The target was the sublancin immunity protein SunI-like PH domain-containing protein from an unclassified Bacillus.

Target sequence, possibly a single domain: MTVEIMDNEDFIILKWQLSHIEIPKNDILSIKQDDTYAGDPSATVRLGFPYASTDRLLIETRHDKYLVFTNESPKFLRILQTEVK

Starting antibody Fv, numbered sequentially along each chain: VH: DVQLQESGPSLVKPSQTLSLTCSVTGDSVATTRQSWIRKFPGNRLEYMGYVLYEIFISYNPSLKSRISITRDTSKNQYYLDLNSVTTEDTATYYCANRLGEYWGQGTLVTVSA VL: DIVLTQSPATLSVTPGNSVSLSCRASQSVGSDLHWYQQKSHESPRLLIKFATQLMSGIPSRFSGSGSGTDFTLSINSVETEDFGMYFCQQLRKLPYTFGGGTKLEIK

Computed backbone of the complex, before any changes:
Amino acid sequence: MTVEIMDNEDFIILKWQLSHIEIPKNDILSIKQDDTYAGDPSATVRLGFPYASTDRLLIETRHDKYLVFTNESPKFLRILQTEVK
Amino acid sequence: DVQLQESGPSLVKPSQTLSLTCSVTGDSVATTRQSWIRKFPGNRLEYMGYVLYEIFISYNPSLKSRISITRDTSKNQYYLDLNSVTTEDTATYYCANRLGEYWGQGTLVTVSA
Amino acid sequence: DIVLTQSPATLSVTPGNSVSLSCRASQSVGSDLHWYQQKSHESPRLLIKFATQLMSGIPSRFSGSGSGTDFTLSINSVETEDFGMYFCQQLRKLPYTFGGGTKLEIK
């Protein structure tokens, strides 16, 4: 069980259990993998099971810093870097 | 400490493409939002646009048909291309990070015949 | 585009006195407003982010207030190093427009 990451035209969408978080793309300042032992302690929102995955995505926005425990982070980052033709 | 530095030609002829480079140290172009802003004679500032990953690029609508912001993550650089320039594009061009916490020193580009 | 109107255009002050600079937006920007200082031959320097949040390394004599459409930058006991241009910028809606600036000069 992992946090699901999706996007649409205007938002990045995080789904975890019953939680549904929409982050406007224009609010996002950085997206990167977090390799810290227990996750970046400066995060203001944490999603997912820290014991279920060592892969972590850190999404910094104008208002919050999201630490997302997900097995999908490397795949998602690769898609973000791929130009659509 | 984050540092940004603009480089490129100081003189461009009308109808040509203005091309600038921003070199970044202390921050990652690969994972963080990077912006271009320009200041016209007379102290008017204009936000030009930002890049964060290739699918998170956003431009000032007034420039939409002429502007391109790209990056080279292996060099930790990002770029401005402004096509079909006129004398009205004469300005000091700045690169800036994320929220505008750090700015480059600026480079004056004159568009003149 | 959201228009930011700064007033006054020029503000003359004797060092030691306090001043307030105004920025008014044509529509609500919430708290998404930054204040910059730009001295001659320098790049803009971010003083206040999100209307009220003082940036690290900026003297505490600077403060920001307001929300929505009316914003104020206050300088308590102006020092000679404070003279220069001051700009506001909204970050609510692209394009992220700037105000026309207020020049702070010695009286």
């Amino acid at each position: 069980m992992t946090v699901e990451i999706m996007d649409n035209e205007d938002f990045i969408i995080l789904k975890w259990q019953l939680s549904h978080i929409e982050i406007p793309k224009n609010d996002i300042l950085s997206i990167k993998q977090d390799d810290t032992y227990a996750g970046d302690p400066s995060a203001t929102v944490r999603l997912g099971f820290p014991y279920a995955s060592t892969d972590r995505l850190l999404i910094e926005t104008r208002h919050d810093k999201y630490l997302v425990f997900t097995n999908e982070s490397p795949k998602f980052l690769r898609i973000l870097q791929t130009e659509v033709k | 400490d984050v540092q940004l530095q603009e480089s490129g030609p100081s003189l461009v002829k009308p109808s040509q493409t203005l091309s600038l480079t921003c070199s970044v140290t202390g921050d990652s172009v690969a994972t963080t939002r990077q912006s271009w802003i320009r200041k016209f004679p007379g102290n008017r500032l204009e936000y030009m646009g930002y890049v964060l990953y290739e699918i998170f690029i956003s431009y000032n609508p007034s420039l939409k048909s002429r502007i391109s912001i790209t990056r080279d993550t292996s060099k930790n650089q990002y770029y401005l291309d402004l096509n079909s320039v006129t004398t009205e594009d004469t300005a000091t061009y700045y690169c800036a990070n994320r929220l505008g916490e750090y700015w480059g020193q600026g480079t004056l580009v004159t568009v003149s015949a | 585009d959201i228009v930011l109107t700064q007033s006054p255009a020029t503000l003359s002050v004797t060092p030691g006195n306090s001043v307030s600079l105004s920025c008014r937006a044509s529509q609500s920007v919430g708290s998404d407003l930054h204040w910059y200082q730009q001295k001659s031959h320098e790049s803009p320097r971010l003083l206040i982010k999100f209307a009220t949040q003082l940036m690290s390394g900026i003297p505490s004599r600077f403060s920001g207030s307001g929300s929505g459409t009316d914003f104020t930058l206050s300088i308590n006991s102006v020092e000679t190093e404070d003279f220069g241009m001051y700009f506001c910028q909204q970050l609510r809606k692209l394009p992220y427009t700037f105000g026309g600036g207020t020049k702070l000069e010695i009286k």

All structures and shifts in binding described here were predicted by computation, and none was measured.

The first design changed VL Leu94→Phe, which was expected to hurt binding. In CDR-L3, the leucine had only grazed target Asn26, and the larger ring found no lasting partner. Elsewhere, VL Tyr96 gained a hydrogen bond to target Arg62 while VH Phe56 lost its packing against target Ile31. These mixed shifts offered no clear explanation, and the starting design remained the current lead.

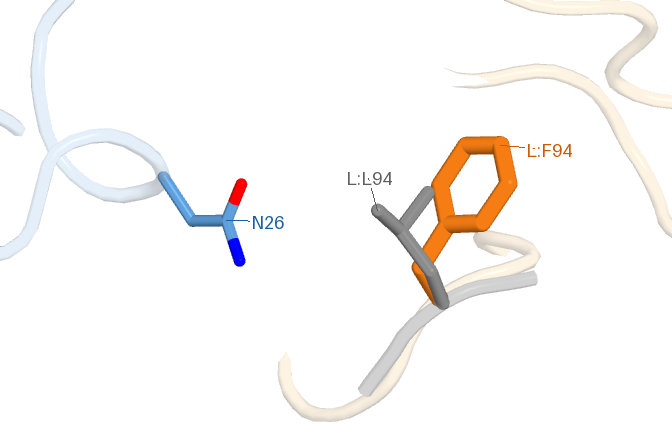
VL Leu94→Phe near target Asn26, with the old side chain in gray, the new one in orange and the target in blue. Here and below, any dashes link polar atoms that lie close in one sampled model; the text goes by what most predictions agree on, which may be fewer bonds.

Pairing VH Leu99→Arg with VL Leu91→Asp was also expected to hurt. In CDR-H3, VH Arg99 kept the leucine's contact with target Leu29 but traded packing against target Arg62 for a salt bridge to target Glu60. In CDR-L3, VL Asp91 replaced a backbone hydrogen bond to target Arg62 with packing and a salt bridge. Both new charges found partners, so the contacts did not account for the setback.

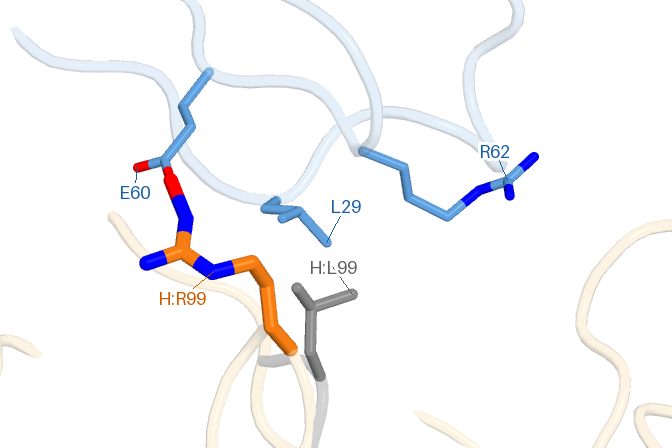
VH Leu99→Arg beside target Leu29, Glu60 and Arg62.

VH Thr31→Met and VH Tyr53→Gln together were expected to hurt badly. VH Thr31, in CDR-H1, had bonded backbone to backbone with target Ile31 and rested against target Lys32. VH Tyr53, in CDR-H2, had hydrogen-bonded to the same isoleucine's backbone and covered target Ile31, Leu80 and Gln81. The variant could not be placed reliably on the target, leaving each change's role unknown.

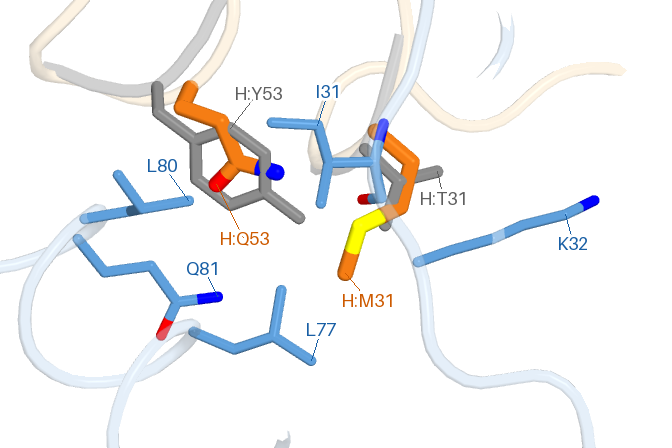
VH Tyr53→Gln and VH Thr31→Met, overlaid on the earlier pose, with target Ile31, Lys32, Leu80 and Gln81.

The next design combined VH Leu52→Ile with VL Asp32→Arg and was expected to hurt severely. VH Leu52 had lain against target Ile28, and VL Asp32, in CDR-L1, had formed a salt bridge with target Arg62. Reversing that charge may have caused repulsion, and isoleucine's branch near the backbone may have fitted poorly, but no dependable complex emerged to check either idea.

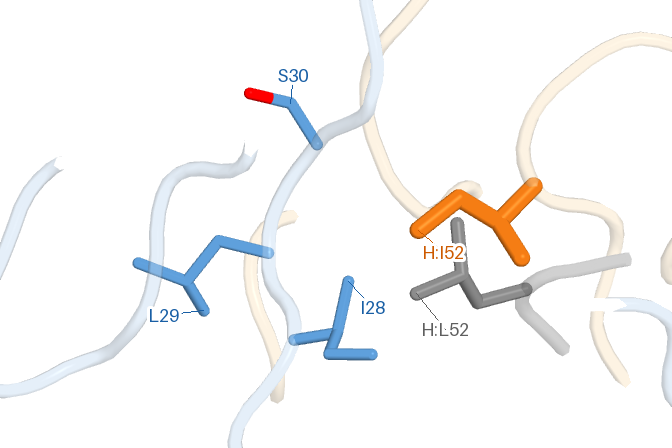
VH Leu52→Ile next to target Ile28, Leu29 and Ser30.

Combining VH Ile55→Arg with VL Leu94→Phe was expected to help, and this design became the current lead. The CDR-H2 isoleucine had touched only target Leu80. Arginine formed a salt bridge with target Asp7, packed along target Ile79, Leu80, Thr82 and Val84, and made backbone hydrogen bonds with target Lys25 and Leu80, despite that lysine's nearby positive charge. Its long stem and charged tip seemed to suit a nonpolar patch with an acid at its edge. VL Phe94 still had no stable contact and had been unfavorable alone, so the arginine was the likely source of the gain.

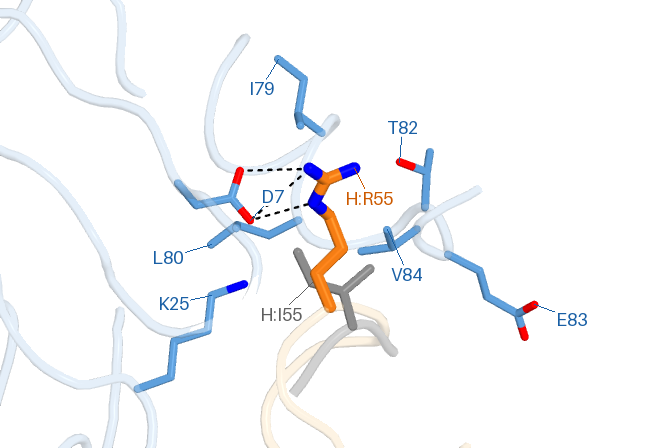
VH Ile55→Arg among target Asp7, Lys25, Ile79, Leu80, Thr82 and Val84.

On this background, VH Arg98→Ile with VL Phe50→Tyr was expected to hurt greatly. VH Arg98, in CDR-H3, had made a salt bridge to target Glu60 that isoleucine could not supply. VL Phe50, in CDR-L2, had leaned on target Arg62. Losing the charge pair was a plausible cause, although the variant's binding position was uncertain and the added hydroxyl was never tested alone.

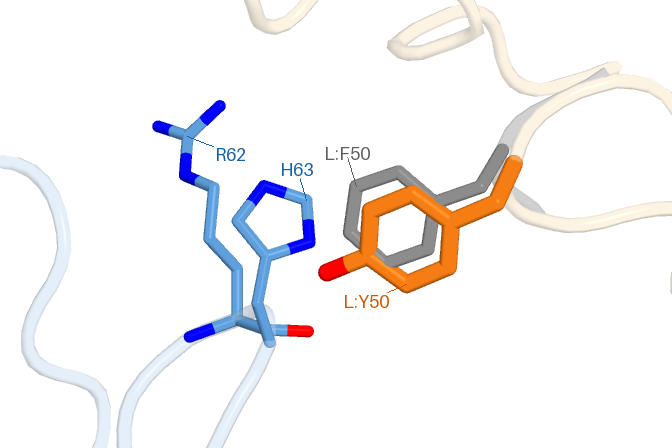
VL Phe50→Tyr, superimposed on the earlier pose, beside target Arg62 and His63.

VH Tyr53→Asn plus VH Ser58→Thr was expected to make little difference, and neither change was kept. VH Asn53 gave up the ring's packing and its bond to the backbone of target Ile31, bonding instead to the backbone of target Leu80. Further along CDR-H2, VH Thr58 hydrogen-bonded to target Asn26, which serine had only brushed. The new polar contacts may have offset the lost ring.

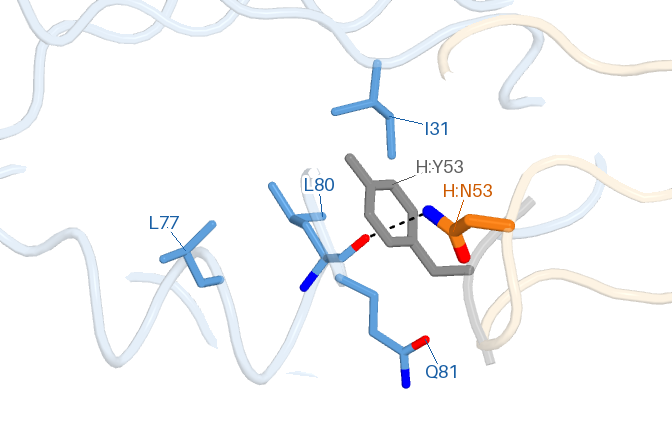
VH Tyr53→Asn with target Ile31, Leu77, Leu80 and Gln81.

By itself, VH Glu54→Ser was expected to hurt sharply. In the current lead, this CDR-H2 glutamate lay against target Gln81 and Glu83 and shared a backbone hydrogen bond with target Leu80. It had no salt bridge, so its value may have come from its reach or its effect on loop shape. The serine variant gave no trustworthy arrangement to inspect.

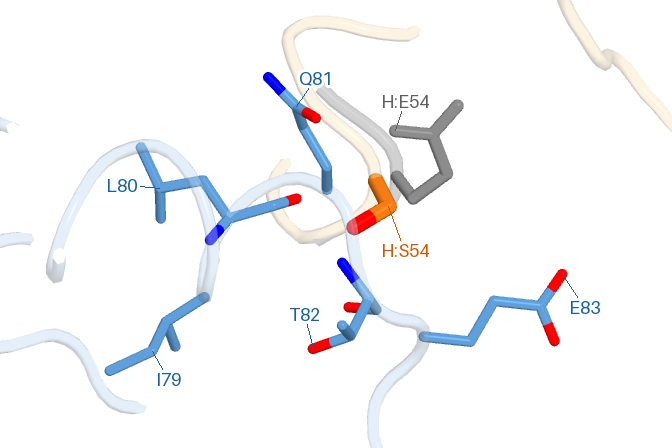
VH Glu54→Ser, laid over the earlier pose, along target Ile79 through Glu83.

Tried alone, VL Leu91→Asp was expected to help and was carried into the current lead. Aspartate preserved the backbone hydrogen bond to target Arg62 and added packing and a salt bridge there, while VL Asp32 gained a hydrogen bond to target His63. An acid apparently complemented the arginine better than leucine had. This cast suspicion on VH Leu99→Arg in the earlier pairing, though the background had since changed.

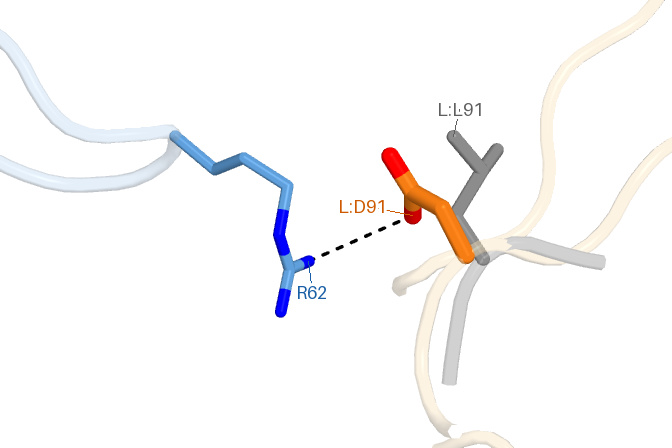
VL Leu91→Asp facing target Arg62.

Lengthening that acid, VL Asp91→Glu, was expected to leave binding about the same, so aspartate stayed. Glutamate retained the salt bridge and packing with target Arg62 but lost the backbone hydrogen bond. Around that arginine, VL Tyr96 gained contact while VH Leu99 lost its packing and VL Asp32 its salt bridge. Charge seemed to matter more here than exact length.

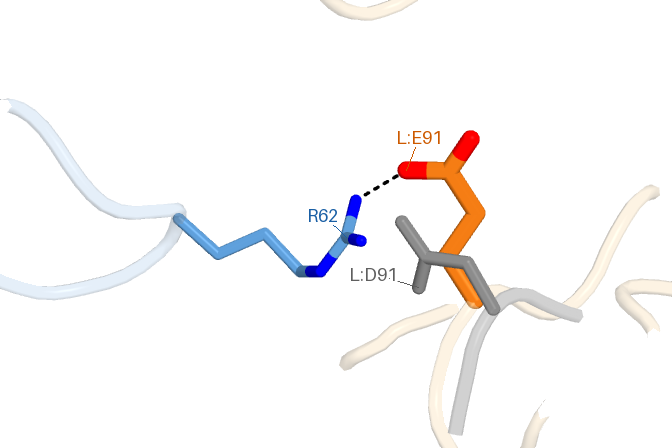
VL Asp91→Glu alongside target Arg62.

VH Thr31→Asn, together with the reversion VH Arg55→Ile, was expected to hurt considerably. VH Asn31 reproduced the threonine's contacts with target Ile31 and Lys32. VH Ile55 kept only packing against target Leu80, surrendering the salt bridge to target Asp7, the backbone bonds and the wider nonpolar contact. Neighboring VH Glu54 also lost its hold on target Leu80 and Gln81. The pattern pointed toward the reversion without clearing the asparagine.

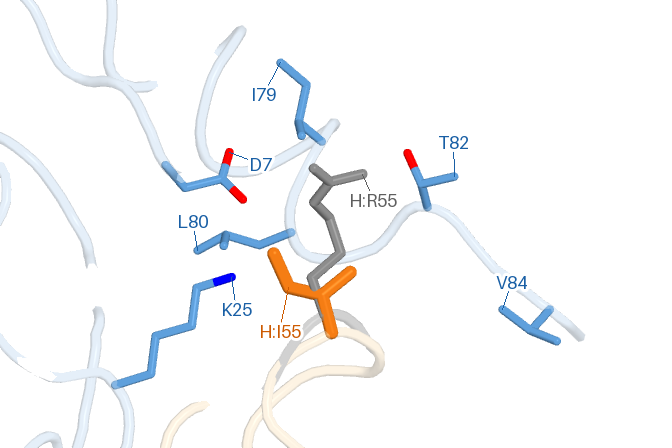
VH Arg55→Ile amid target Asp7, Lys25, Ile79, Leu80 and Val84.

A design carrying VH Thr32→Glu and VH Phe56→Leu was expected to help and took over as the current lead. In CDR-H1, VH Glu32 turned simple packing against target Ser30 into a hydrogen bond. In CDR-H2, VH Leu56 let go of target Ile12 but still touched target Lys25, Ile28, Ile31 and Leu80. Hydrogen bonds also appeared from VH Thr31 to target Ser30 and from VH Tyr50 to the backbone of target Lys25, while VL Asp32 lost its salt bridge. The loops may have settled more snugly, but neither change could be credited separately.

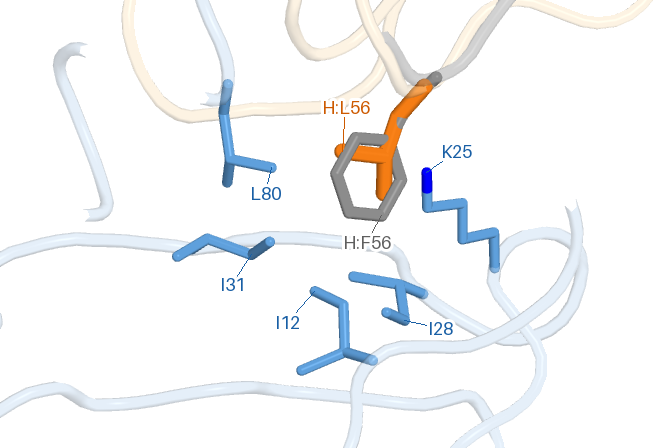
VH Phe56→Leu with target Ile12, Lys25, Ile28, Ile31 and Leu80.

Introducing VH Arg33→Leu and VL Tyr96→Leu was expected to hurt a great deal. In CDR-H1, VH Leu33 maintained the backbone pairing and packing with target Leu29 but lost the arginine's hydrogen bond to the backbone of target Asn26. VL Tyr96, in CDR-L3, had bonded to that same backbone, whereas its replacement made no persistent contact. Removing both side-chain donors probably left this polar spot poorly matched.

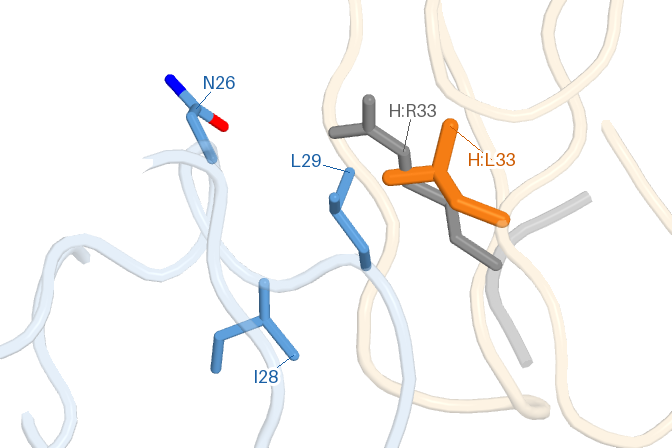
VH Arg33→Leu near target Asn26, Ile28 and Leu29.

The changes VH Thr31→Pro and VH Arg33→His were jointly expected to hurt severely. The original residues had paired their backbones with target Ile31 and Leu29, respectively, along a strand. Proline, rigid and lacking an amide hydrogen, could have disrupted that pairing, and histidine may have fallen short of target Asn26. With no reliable placement of the variant, both explanations remained tentative.

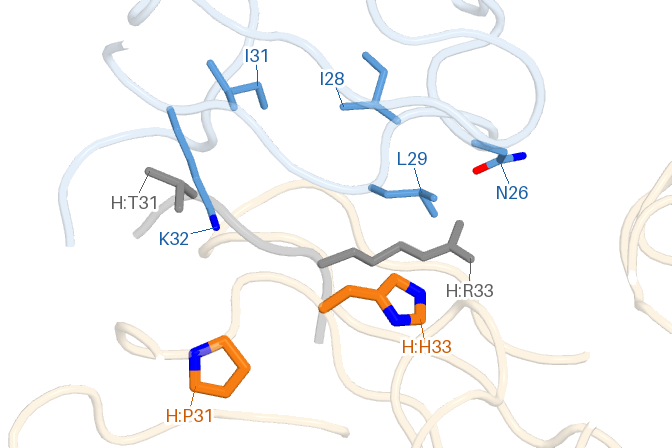
VH Arg33→His and VH Thr31→Pro beside target Asn26, Ile28, Leu29, Ile31 and Lys32.

The single change VH Leu52→Val was expected to hurt badly. In the current lead, leucine spanned target Ile28, Ser30 and Ile31, but valine reached only the first of these. VH Tyr50 and VH Tyr53 also lost their hydrogen bonds to the target backbone. Like the earlier design containing isoleucine here, this suggested that the site depended on leucine's shape as well as its nonpolar character.

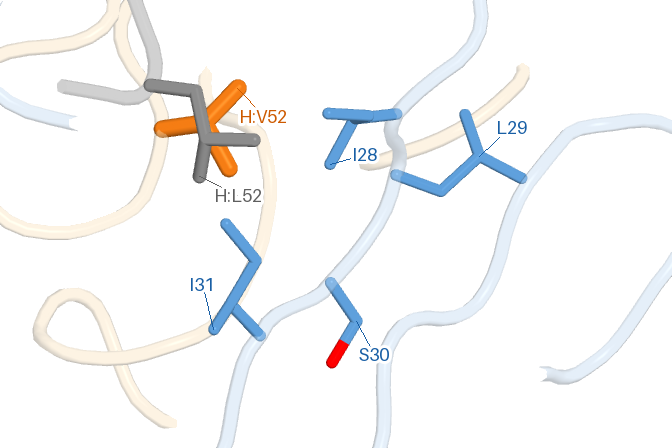
VH Leu52→Val along target Ile28 through Ile31.

When VH Arg33→Ala accompanied VH Leu56→Trp, the pair was expected to hurt greatly. Alanine removed the side chain that had bonded to target Asn26, and tryptophan may have crowded the space leucine occupied among target Lys25, Ile28, Ile31 and Leu80. The modelled complex was too uncertain to distinguish these effects.

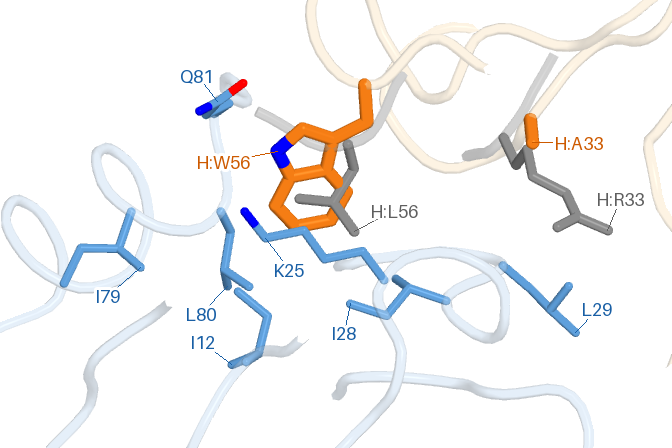
VH Leu56→Trp and VH Arg33→Ala with target Ile12, Lys25, Ile28, Leu29 and Leu80.

VH Tyr50→Phe with VH Arg55→Ala was expected to hurt. Lacking the hydroxyl, VH Phe50 still rested on target Asn26 but no longer hydrogen-bonded to it or to target Lys25. VH Ala55 held its backbone bond and packing with target Leu80 but lost target Asp7, Lys25, Ile79 and Val84. Either loss could have contributed, and the current lead stood.

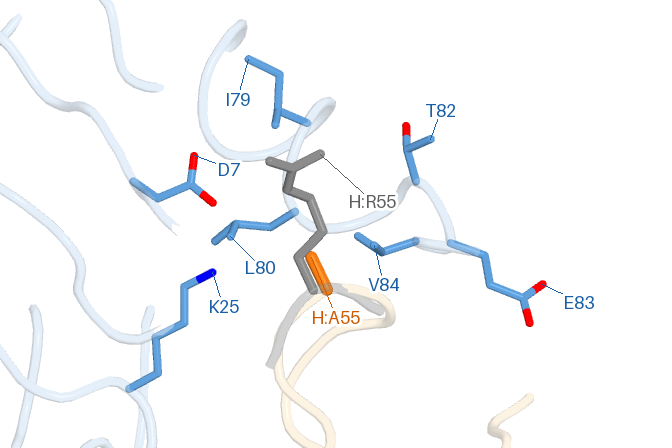
VH Arg55→Ala near target Asp7, Lys25, Ile79, Leu80 and Val84.

The best design overall carried VH Thr32→Glu, VH Ile55→Arg, VH Phe56→Leu, VL Leu91→Asp and VL Leu94→Phe. It was predicted to bind far better than the start, through a confidently modelled interface.

Final sequence: VH: DVQLQESGPSLVKPSQTLSLTCSVTGDSVATERQSWIRKFPGNRLEYMGYVLYERLISYNPSLKSRISITRDTSKNQYYLDLNSVTTEDTATYYCANRLGEYWGQGTLVTVSA VL: DIVLTQSPATLSVTPGNSVSLSCRASQSVGSDLHWYQQKSHESPRLLIKFATQLMSGIPSRFSGSGSGTDFTLSINSVETEDFGMYFCQQDRKFPYTFGGGTKLEIK

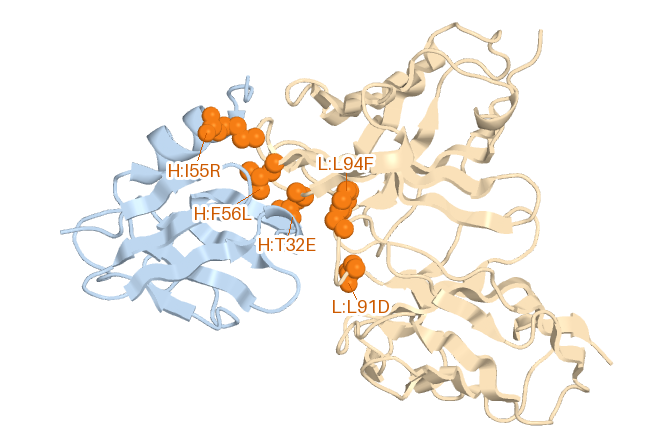
The whole final complex, with the target in pale blue, the binder in pale orange and side chains that differ from the start as orange spheres.

The predictions favored a binder anchored by CDR-H2. The best-supported choices there were VH Arg55, reaching across the patch around target Leu80 to target Asp7, VH Leu52 against target Ile28 and Ile31, and VH Glu54 beside target Gln81. In CDR-H1, they favored backbone pairing from VH Thr31 and VH Arg33 to the target strand, while VH Glu32 and VH Leu56 were supported only as a pair. The region around target Asn26 appeared to want hydrogen-bond donors, supplied by VH Arg33, VH Tyr50 and VL Tyr96. Target Arg62 was suited by either acid at VL position 91, and target Glu60 probably by VH Arg98. VL Phe94 was carried along with no evidence of a benefit of its own.

The predictions argued against shortening VH Leu52 or VH Glu54. Less directly, through paired changes, they disfavored removing the VH arginines at 33, 55 and 98, replacing VH Thr31, placing tryptophan at VH position 56, and adding positive charge near target Arg62 at VH position 99 or VL position 32.